How do you grip a surface that is both charged and greasy? That is the problem posed by this site on an excisionase family DNA-binding protein from Mycobacteriaceae. Arginines, lysine and glutamates need polar partners, yet they lie among hydrophobic side chains that need close packing.

Here is the target: MAKKPRTVQPGTYLSIPEVALLIGVTEFSVREMIKDGRLKAYCLGPRIVRLKRDEVESAWQPYGVAR

And here is our starting antibody Fv: VH: EVQLQQSGPELVKPGASVKISCKTSGYTFTLYSIYWVKQSLGKSLEWIGGNLPLVGATTYKQFFKGKATLTVDKSSSTAYMELRSLTSEDSAVYYCAREGEEDDSGLEFWGQGTSVTVSS VL: DIVMTQSQKFMSTSVGDRVSVTCKSSQNVGDKLAWYQQKPGQSPKALIYSASTRYSGVPDHFTGSGSGTDFTLTISNVQSADLAEYFCQQDKGDPSTFGGGTKLEIK

Computed backbone of the complex, before any changes:
Amino acid sequence: MAKKPRTVQPGTYLSIPEVALLIGVTEFSVREMIKDGRLKAYCLGPRIVRLKRDEVESAWQPYGVAR
Amino acid sequence: EVQLQQSGPELVKPGASVKISCKTSGYTFTLYSIYWVKQSLGKSLEWIGGNLPLVGATTYKQFFKGKATLTVDKSSSTAYMELRSLTSEDSAVYYCAREGEEDDSGLEFWGQGTSVTVSS
Amino acid sequence: DIVMTQSQKFMSTSVGDRVSVTCKSSQNVGDKLAWYQQKPGQSPKALIYSASTRYSGVPDHFTGSGSGTDFTLTISNVQSADLAEYFCQQDKGDPSTFGGGTKLEIK
């Protein structure tokens, strides 16, 4: 397995802190989203956890569509 | 509050195995890594490896591959370290520790330690 | 492995003094450096992460500084309760490694 993912835009890999900044939440919230399946994470062991940028951006759901 | 409670002291014979438990409370077990650290008498701390249940990942320092087996039980919020084929060089205090809440934030919470004595 | 060196094994000081514990890494670790306090007969206690950030509840007379390869833990206005051994740890490289420790004695 390659040490660095071979990604082309938009498949850039982000760390948990980078995702937190990108979507405006805490790192704790990102970990909770990984736990409950709202976000998918990839790892190279417990010390390297990454999320694909395009998957994070695609995870958003519409809110308040019908009331 | 976050607490890590380790199993009690072990006095064992050479060649035996021991399994140390680290029962956690006060936080969601799966979100953070648990690491294990060895401290021999009069010596510094030595990192062994750890688990991140969130992603099902495990890592070991190379020296401890084949000596230690690190597992977790999500249902009981407990991490385990099994040490096998014990020798006098394995006599030490072993700690479990949880990483901090921020990424790369060291080992914030520590268990009380488990003394393992391997007698000949 | 990245070697962490704490060149002074023992340091002696007086209450009220300012003391600096140094730590040097064999490779650039950025700011991925933590400090721990271990009092006799106790488990380590986390003091500093990311080179300079105190954990919650850590007194502000502990300050961390440095980046790259040279790091310092400064204890200002030393208290008798600061009698302990202090360890640095890098978490940049794999495996993570600790310094050999510095024992602080209070006169």

Antibody residues carry HC or LC, for heavy or light chain, and unlabelled residues are the target's. Numbering runs sequentially along each chain. All structures and outcomes come from a structure prediction model, and real binding may differ.

At the outset, HC CDR1 lies against the helix bearing Arg31 and Lys35, HC CDR3 offers acids to Arg31, HC CDR2 reaches Pro46, and LC CDR3 meets the loop residue Arg47. We compare each candidate with the parent sequence, meaning the best design so far.

## Candidate 1: along the helix

The complex bearing HC Thr28→Asp/Leu31→Phe/Leu54→Glu is predicted to be looser than with the parent sequence. Originally all three residues touch Lys35, and both leucines also lie against Arg31. The candidate has no reliable pose, so we cannot read its contacts or single out a mutation.

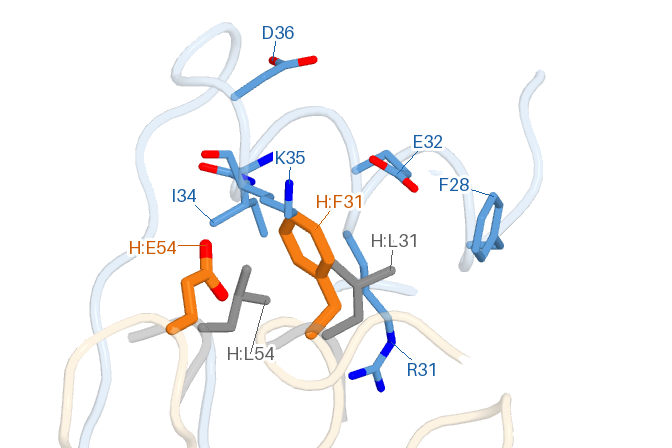
HC Leu31→Phe/Leu54→Glu, overlaid on the parent pose near Phe28, Arg31 and Lys35, with old side chains gray, new ones orange and target residues blue. Here and below, any dashes link polar atoms that lie close in one sampled model; a bond that most other predictions lack is treated as absent in the text.

## Candidate 2: a longer acid

Once LC Asp91→Glu is introduced, the predicted interaction weakens. The aspartate holds Arg47 through a salt bridge and a backbone hydrogen bond. Glutamate keeps the charge, but the model cannot place this complex confidently, which suggests that length matters here too.

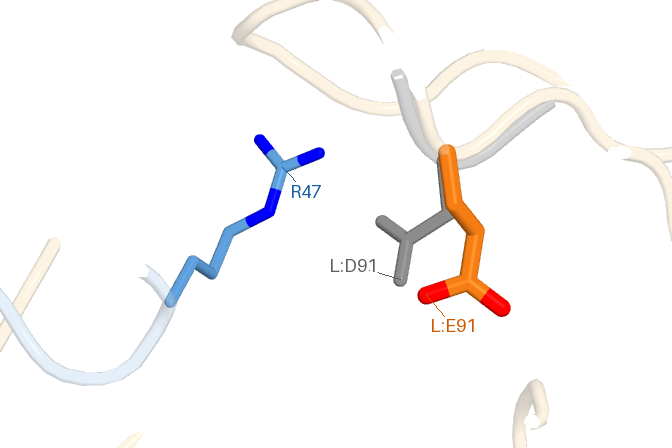
LC Asp91→Glu, overlaid on the parent pose beside Arg47.

## Candidate 3: all three heavy loops

Versus the parent sequence, the HC Thr30→Gln/Leu52→Ile/Glu102→His variant is predicted to be the stronger binder. HC Gln30 rests on Lys35 and HC His102 on Glu27, where their predecessors only grazed them. HC Ile52 gives up the leucine's contact with Pro46.

The pose shifts, bringing HC Val55 onto Ala41 and Tyr42, while HC Leu54 leaves Lys35. Removing an acid near Glu27 may ease repulsion, but we cannot divide the credit. All three mutations enter the parent sequence.

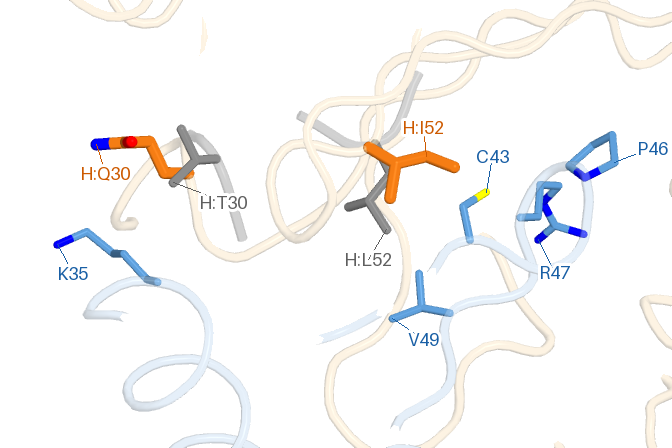
HC Leu52→Ile/Thr30→Gln, with Lys35, Cys43, Pro46, Arg47 and Val49.

## Candidate 4: two light loops

With LC Gly30→Arg/Ser96→Asp, the modelled complex is likely no different in strength. Neither position had a steady contact, and LC Arg30 still has none. LC Asp96 forms a salt bridge to Arg47, but LC Asp91 loses its own. We seem merely to have exchanged partners, and the parent sequence stays.

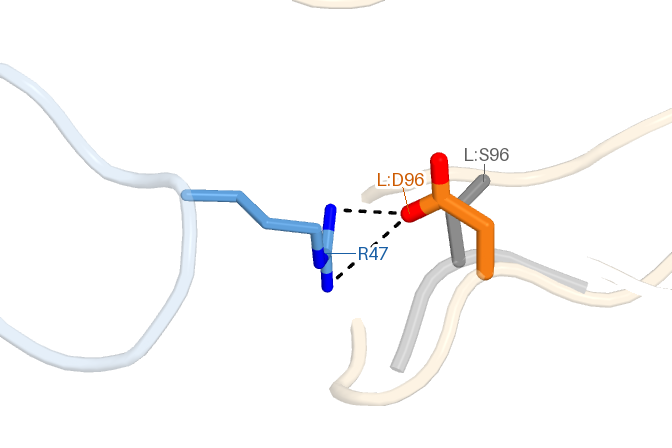
LC Ser96→Asp beside Arg47.

## Candidate 5: an indole in CDR1

Introduce HC Leu31→Trp, and the predicted interaction weakens sharply. Leucine fits against Phe28, Arg31, Glu32 and Lys35, with its backbone hydrogen-bonded to Arg31. Tryptophan yields no trustworthy pose. The ring is probably too bulky, and the same could apply to the earlier phenylalanine.

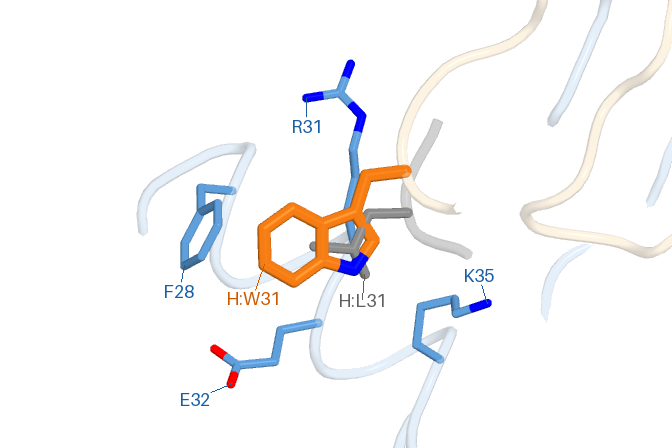
HC Leu31→Trp among Phe28, Arg31, Glu32 and Lys35.

## Candidate 6: an acid by the loop

The HC Thr59→Glu variant is predicted to bind about as well as the parent sequence. Threonine touches Pro46; glutamate keeps that contact, reaches Arg47 and hydrogen-bonds to its backbone. Perhaps the bond only repays the cost of pulling an acid out of water. We keep threonine.

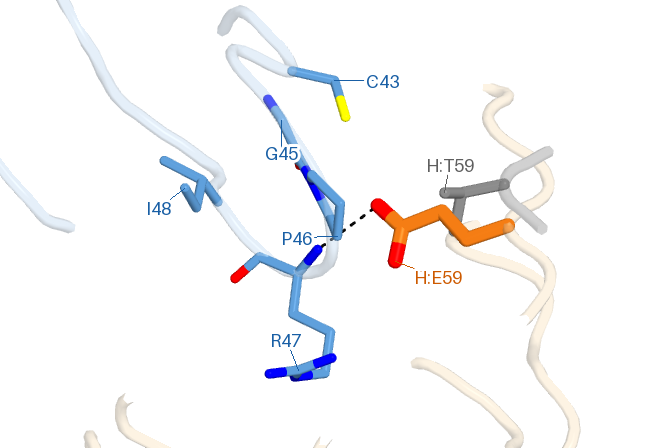
HC Thr59→Glu beside Gly45, Pro46 and Arg47.

## Candidate 7: acids near Arg47

The complex bearing HC Tyr35→Glu/LC Gln89→Asp is expected to be looser. HC Glu35 adds a salt bridge to Arg47, where tyrosine simply packed, while LC Asp89 loses the glutamine's faint contact. HC Val55 also leaves Tyr42 and Cys43. Arg47 already has an acidic partner, so further acids may crowd like charges together.

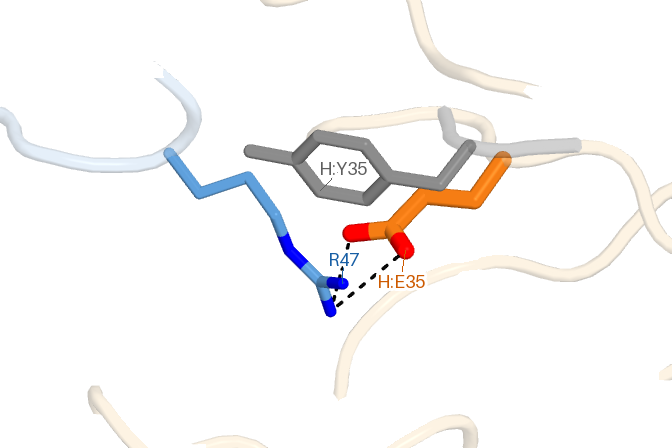
HC Tyr35→Glu beside Arg47.

## Candidate 8: a ring and an acid

Once HC Leu54→Phe/LC Asp91→Glu is introduced, the predicted interaction weakens greatly. The leucine lay on Arg31 and Ile34, and the aspartate paired with Arg47; now no dependable pose emerges. LC Glu91 was already unfavorable alone in an earlier parent, so the phenylalanine's share is uncertain.

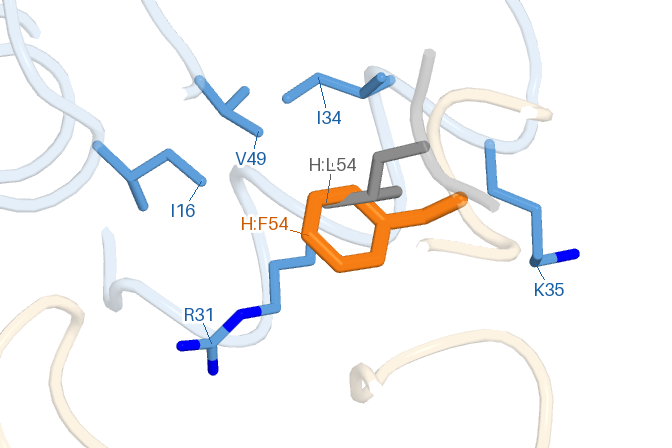
HC Leu54→Phe, with Ile16, Arg31, Ile34, Lys35 and Val49.

## Candidate 9: an isomer and a hydroxyl

Versus the parent sequence, HC Leu54→Ile/LC Asp91→Ser gives the weaker predicted binder. HC Ile54 keeps Arg31 and Ile34 and adds Val49. LC Ser91 offers Arg47 a hydrogen bond in place of a salt bridge. The lost charge is a plausible cause, though this pair cannot prove it.

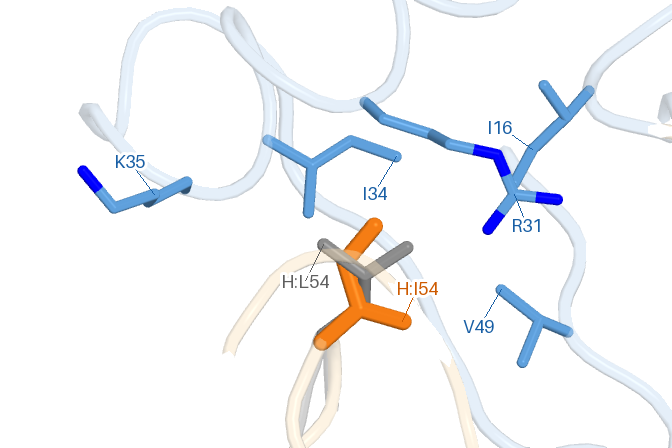
HC Leu54→Ile, with Ile16, Arg31, Ile34, Lys35 and Val49.

## Candidate 10: a ring by the loop

With HC Thr59→Tyr, the modelled complex is about as tight as before. Like glutamate, tyrosine extends the contact from Pro46 to Arg47 without a clear benefit. This position appears tolerant, and again we keep threonine.

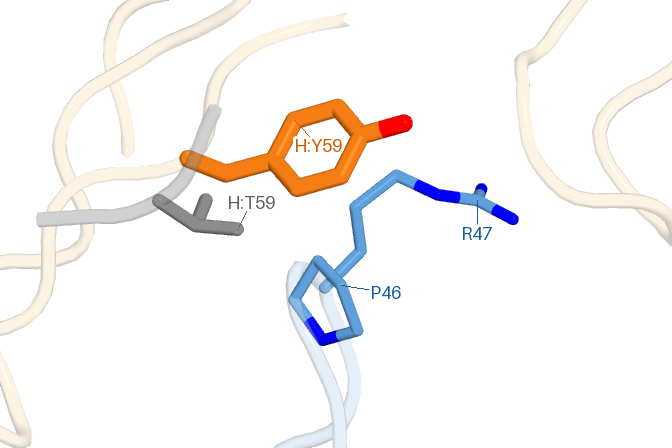
HC Thr59→Tyr beside Pro46 and Arg47.

## Candidate 11: a branch and a glycine

When we introduce HC Leu31→Ile/LC Asp94→Gly, the predicted interaction weakens. HC Ile31 keeps most of the leucine's contacts but loses Glu32. LC Gly94 scarcely reaches Pro46, on which the aspartate rested. Either loss could matter, and a new hydrogen bond from HC Thr59 to the Pro46 backbone evidently does not compensate.

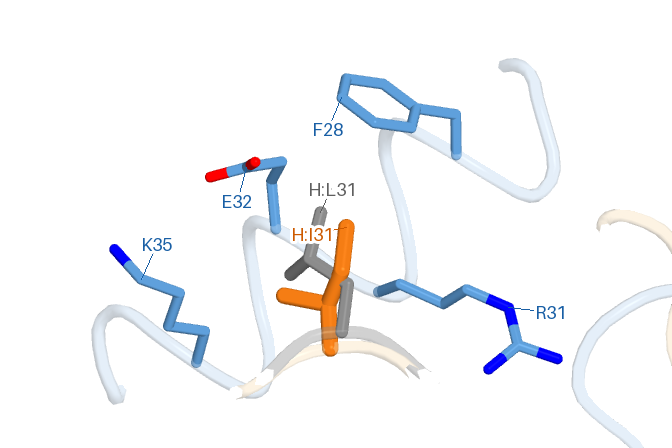
HC Leu31→Ile among Phe28, Arg31, Glu32 and Lys35.

## Candidate 12: two aspartates

The HC Gln30→Asp/Glu101→Asp variant is predicted to be the stronger binder. HC Asp30 still lies against Lys35, now with a complementary charge, although no salt bridge appears. HC Asp101 remains peripheral, losing a slight touch on Phe28.

Elsewhere, HC Val55 gains Val49, and hydrogen bonds form from HC Thr59 to the Pro46 backbone and from the HC Asp103 backbone to Glu27. Similar contacts arose in candidates that did not improve, so they explain little by themselves. We carry both mutations forward.

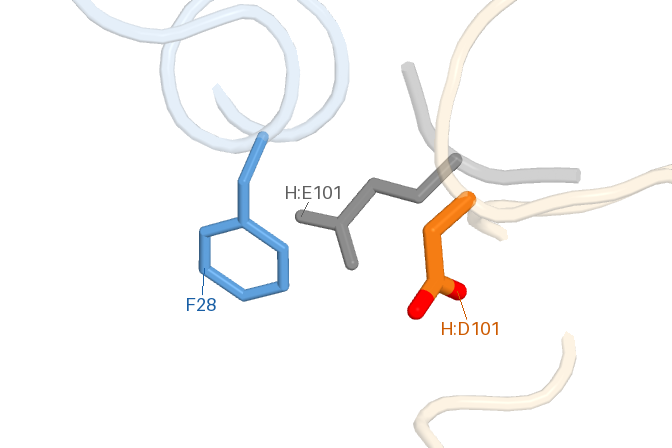
HC Glu101→Asp near Phe28.

## Candidate 13: moving a charge

The complex bearing HC Tyr35→Asp/Asp103→Ile is predicted to be looser. HC Asp35 forms a salt bridge to Arg47. HC Ile103 keeps Pro17 and adds Ile16, but loses the salt bridge to Arg31 and the backbone hydrogen bond to Glu27. Both candidates with an acid replacing HC Tyr35 have now fared worse, though each carried a second mutation.

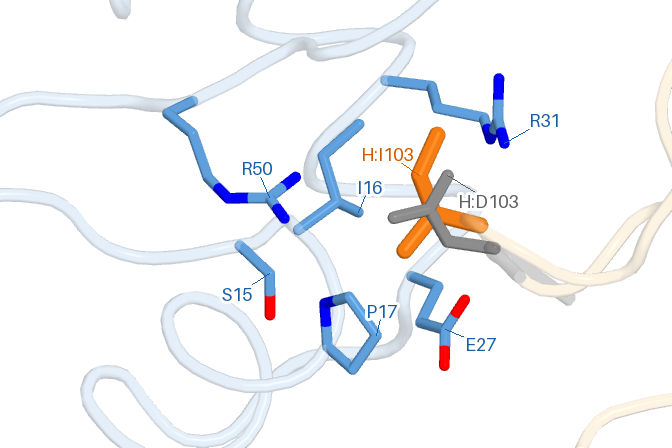
HC Asp103→Ile, with Ile16, Pro17, Glu27, Arg31 and Arg50.

## Candidate 14: a methionine in CDR3

Once LC Asp94→Met is introduced, the predicted interaction weakens dramatically. Both side chains touch Pro46, and HC Asp30 even gains a salt bridge to Lys35, so the contacts do not explain this. The aspartate paired with Arg47 in the starting design, and its charge may still matter. That would also fit the glycine result.

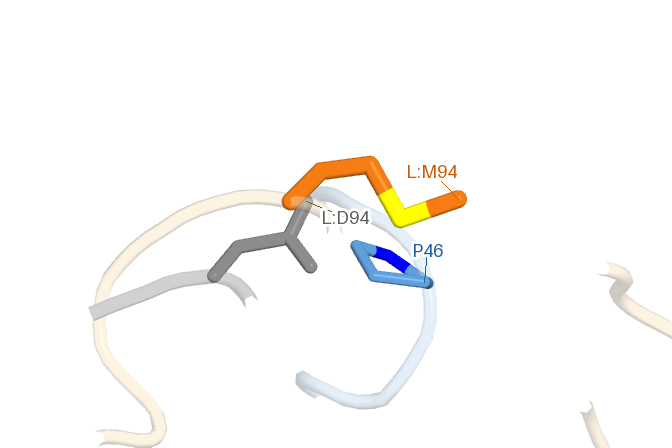
LC Asp94→Met beside Pro46.

## Candidate 15: a phenol in CDR3

Versus the parent sequence, the HC Asp103→Tyr variant is predicted to bind more strongly. It gives up the salt bridge to Arg31, and HC Thr59 leaves Pro46. In return, tyrosine covers Ile16 and Val49 as well as Pro17, keeps the backbone hydrogen bond to Glu27, and hydrogen-bonds to Arg50 and the Val49 backbone.

This patch seems to suit a ring with a polar tip, able to make bonds that isoleucine cannot. We keep the mutation.

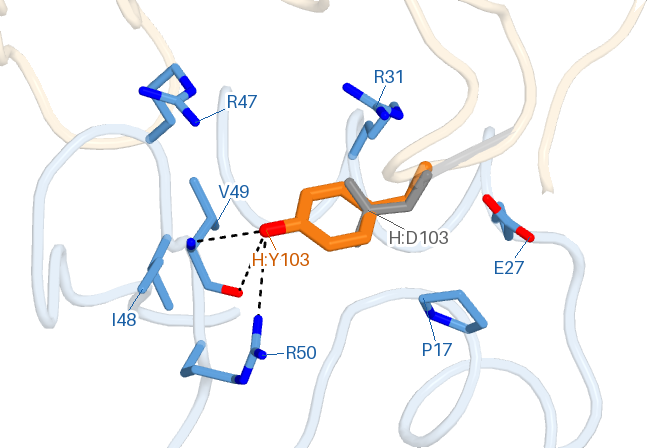
HC Asp103→Tyr, with Pro17, Glu27, Arg31, Val49 and Arg50.

## What this target asks for

That candidate is our best overall. It carries HC Thr30→Asp/Leu52→Ile/Glu101→Asp/Glu102→His/Asp103→Tyr, has a confidently modelled interface, and is predicted to bind far better than the starting design.

Its sequence is: VH: EVQLQQSGPELVKPGASVKISCKTSGYTFDLYSIYWVKQSLGKSLEWIGGNIPLVGATTYKQFFKGKATLTVDKSSSTAYMELRSLTSEDSAVYYCAREGDHYDSGLEFWGQGTSVTVSS VL: DIVMTQSQKFMSTSVGDRVSVTCKSSQNVGDKLAWYQQKPGQSPKALIYSASTRYSGVPDHFTGSGSGTDFTLTISNVQSADLAEYFCQQDKGDPSTFGGGTKLEIK

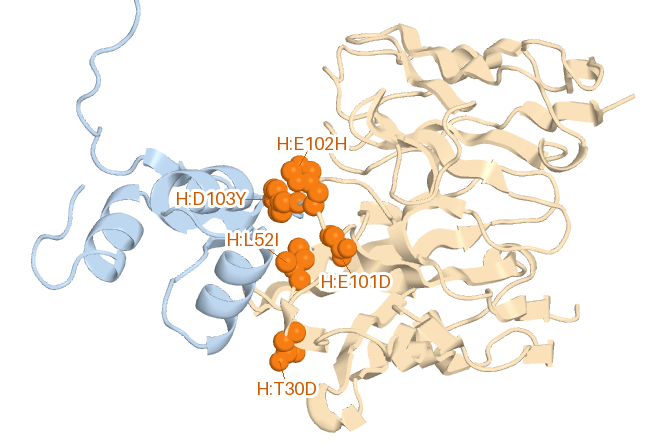
The final complex, with the target pale blue, the antibody pale orange and side chains that differ from the start as orange spheres.

Along the helix, the predictions favor leucines at HC 31 and HC 54, with HC Glu99 pairing with Arg31. HC Val55 covers the hydrophobic stretch from Ala41 to Cys43, along with Val49. HC 103 suits tyrosine, which combines packing with hydrogen bonding. The favored design also has HC Asp30 by Lys35, HC His102 by Glu27, HC Ile52 by Arg47 and a peripheral HC Asp101, although none was tested alone.

Around Arg47, the predictions favor aspartates at LC 91 and LC 94, both salt-bridged to it in the final model, with HC Tyr35 and HC Trp47 packed alongside. They argue against a bulky ring at HC 31, a longer acid at LC 91 and a hydrophobic replacement at LC 94. Extra acids near Arg47 bring no predicted gain, so a new salt bridge there is not enough reason to keep a mutation.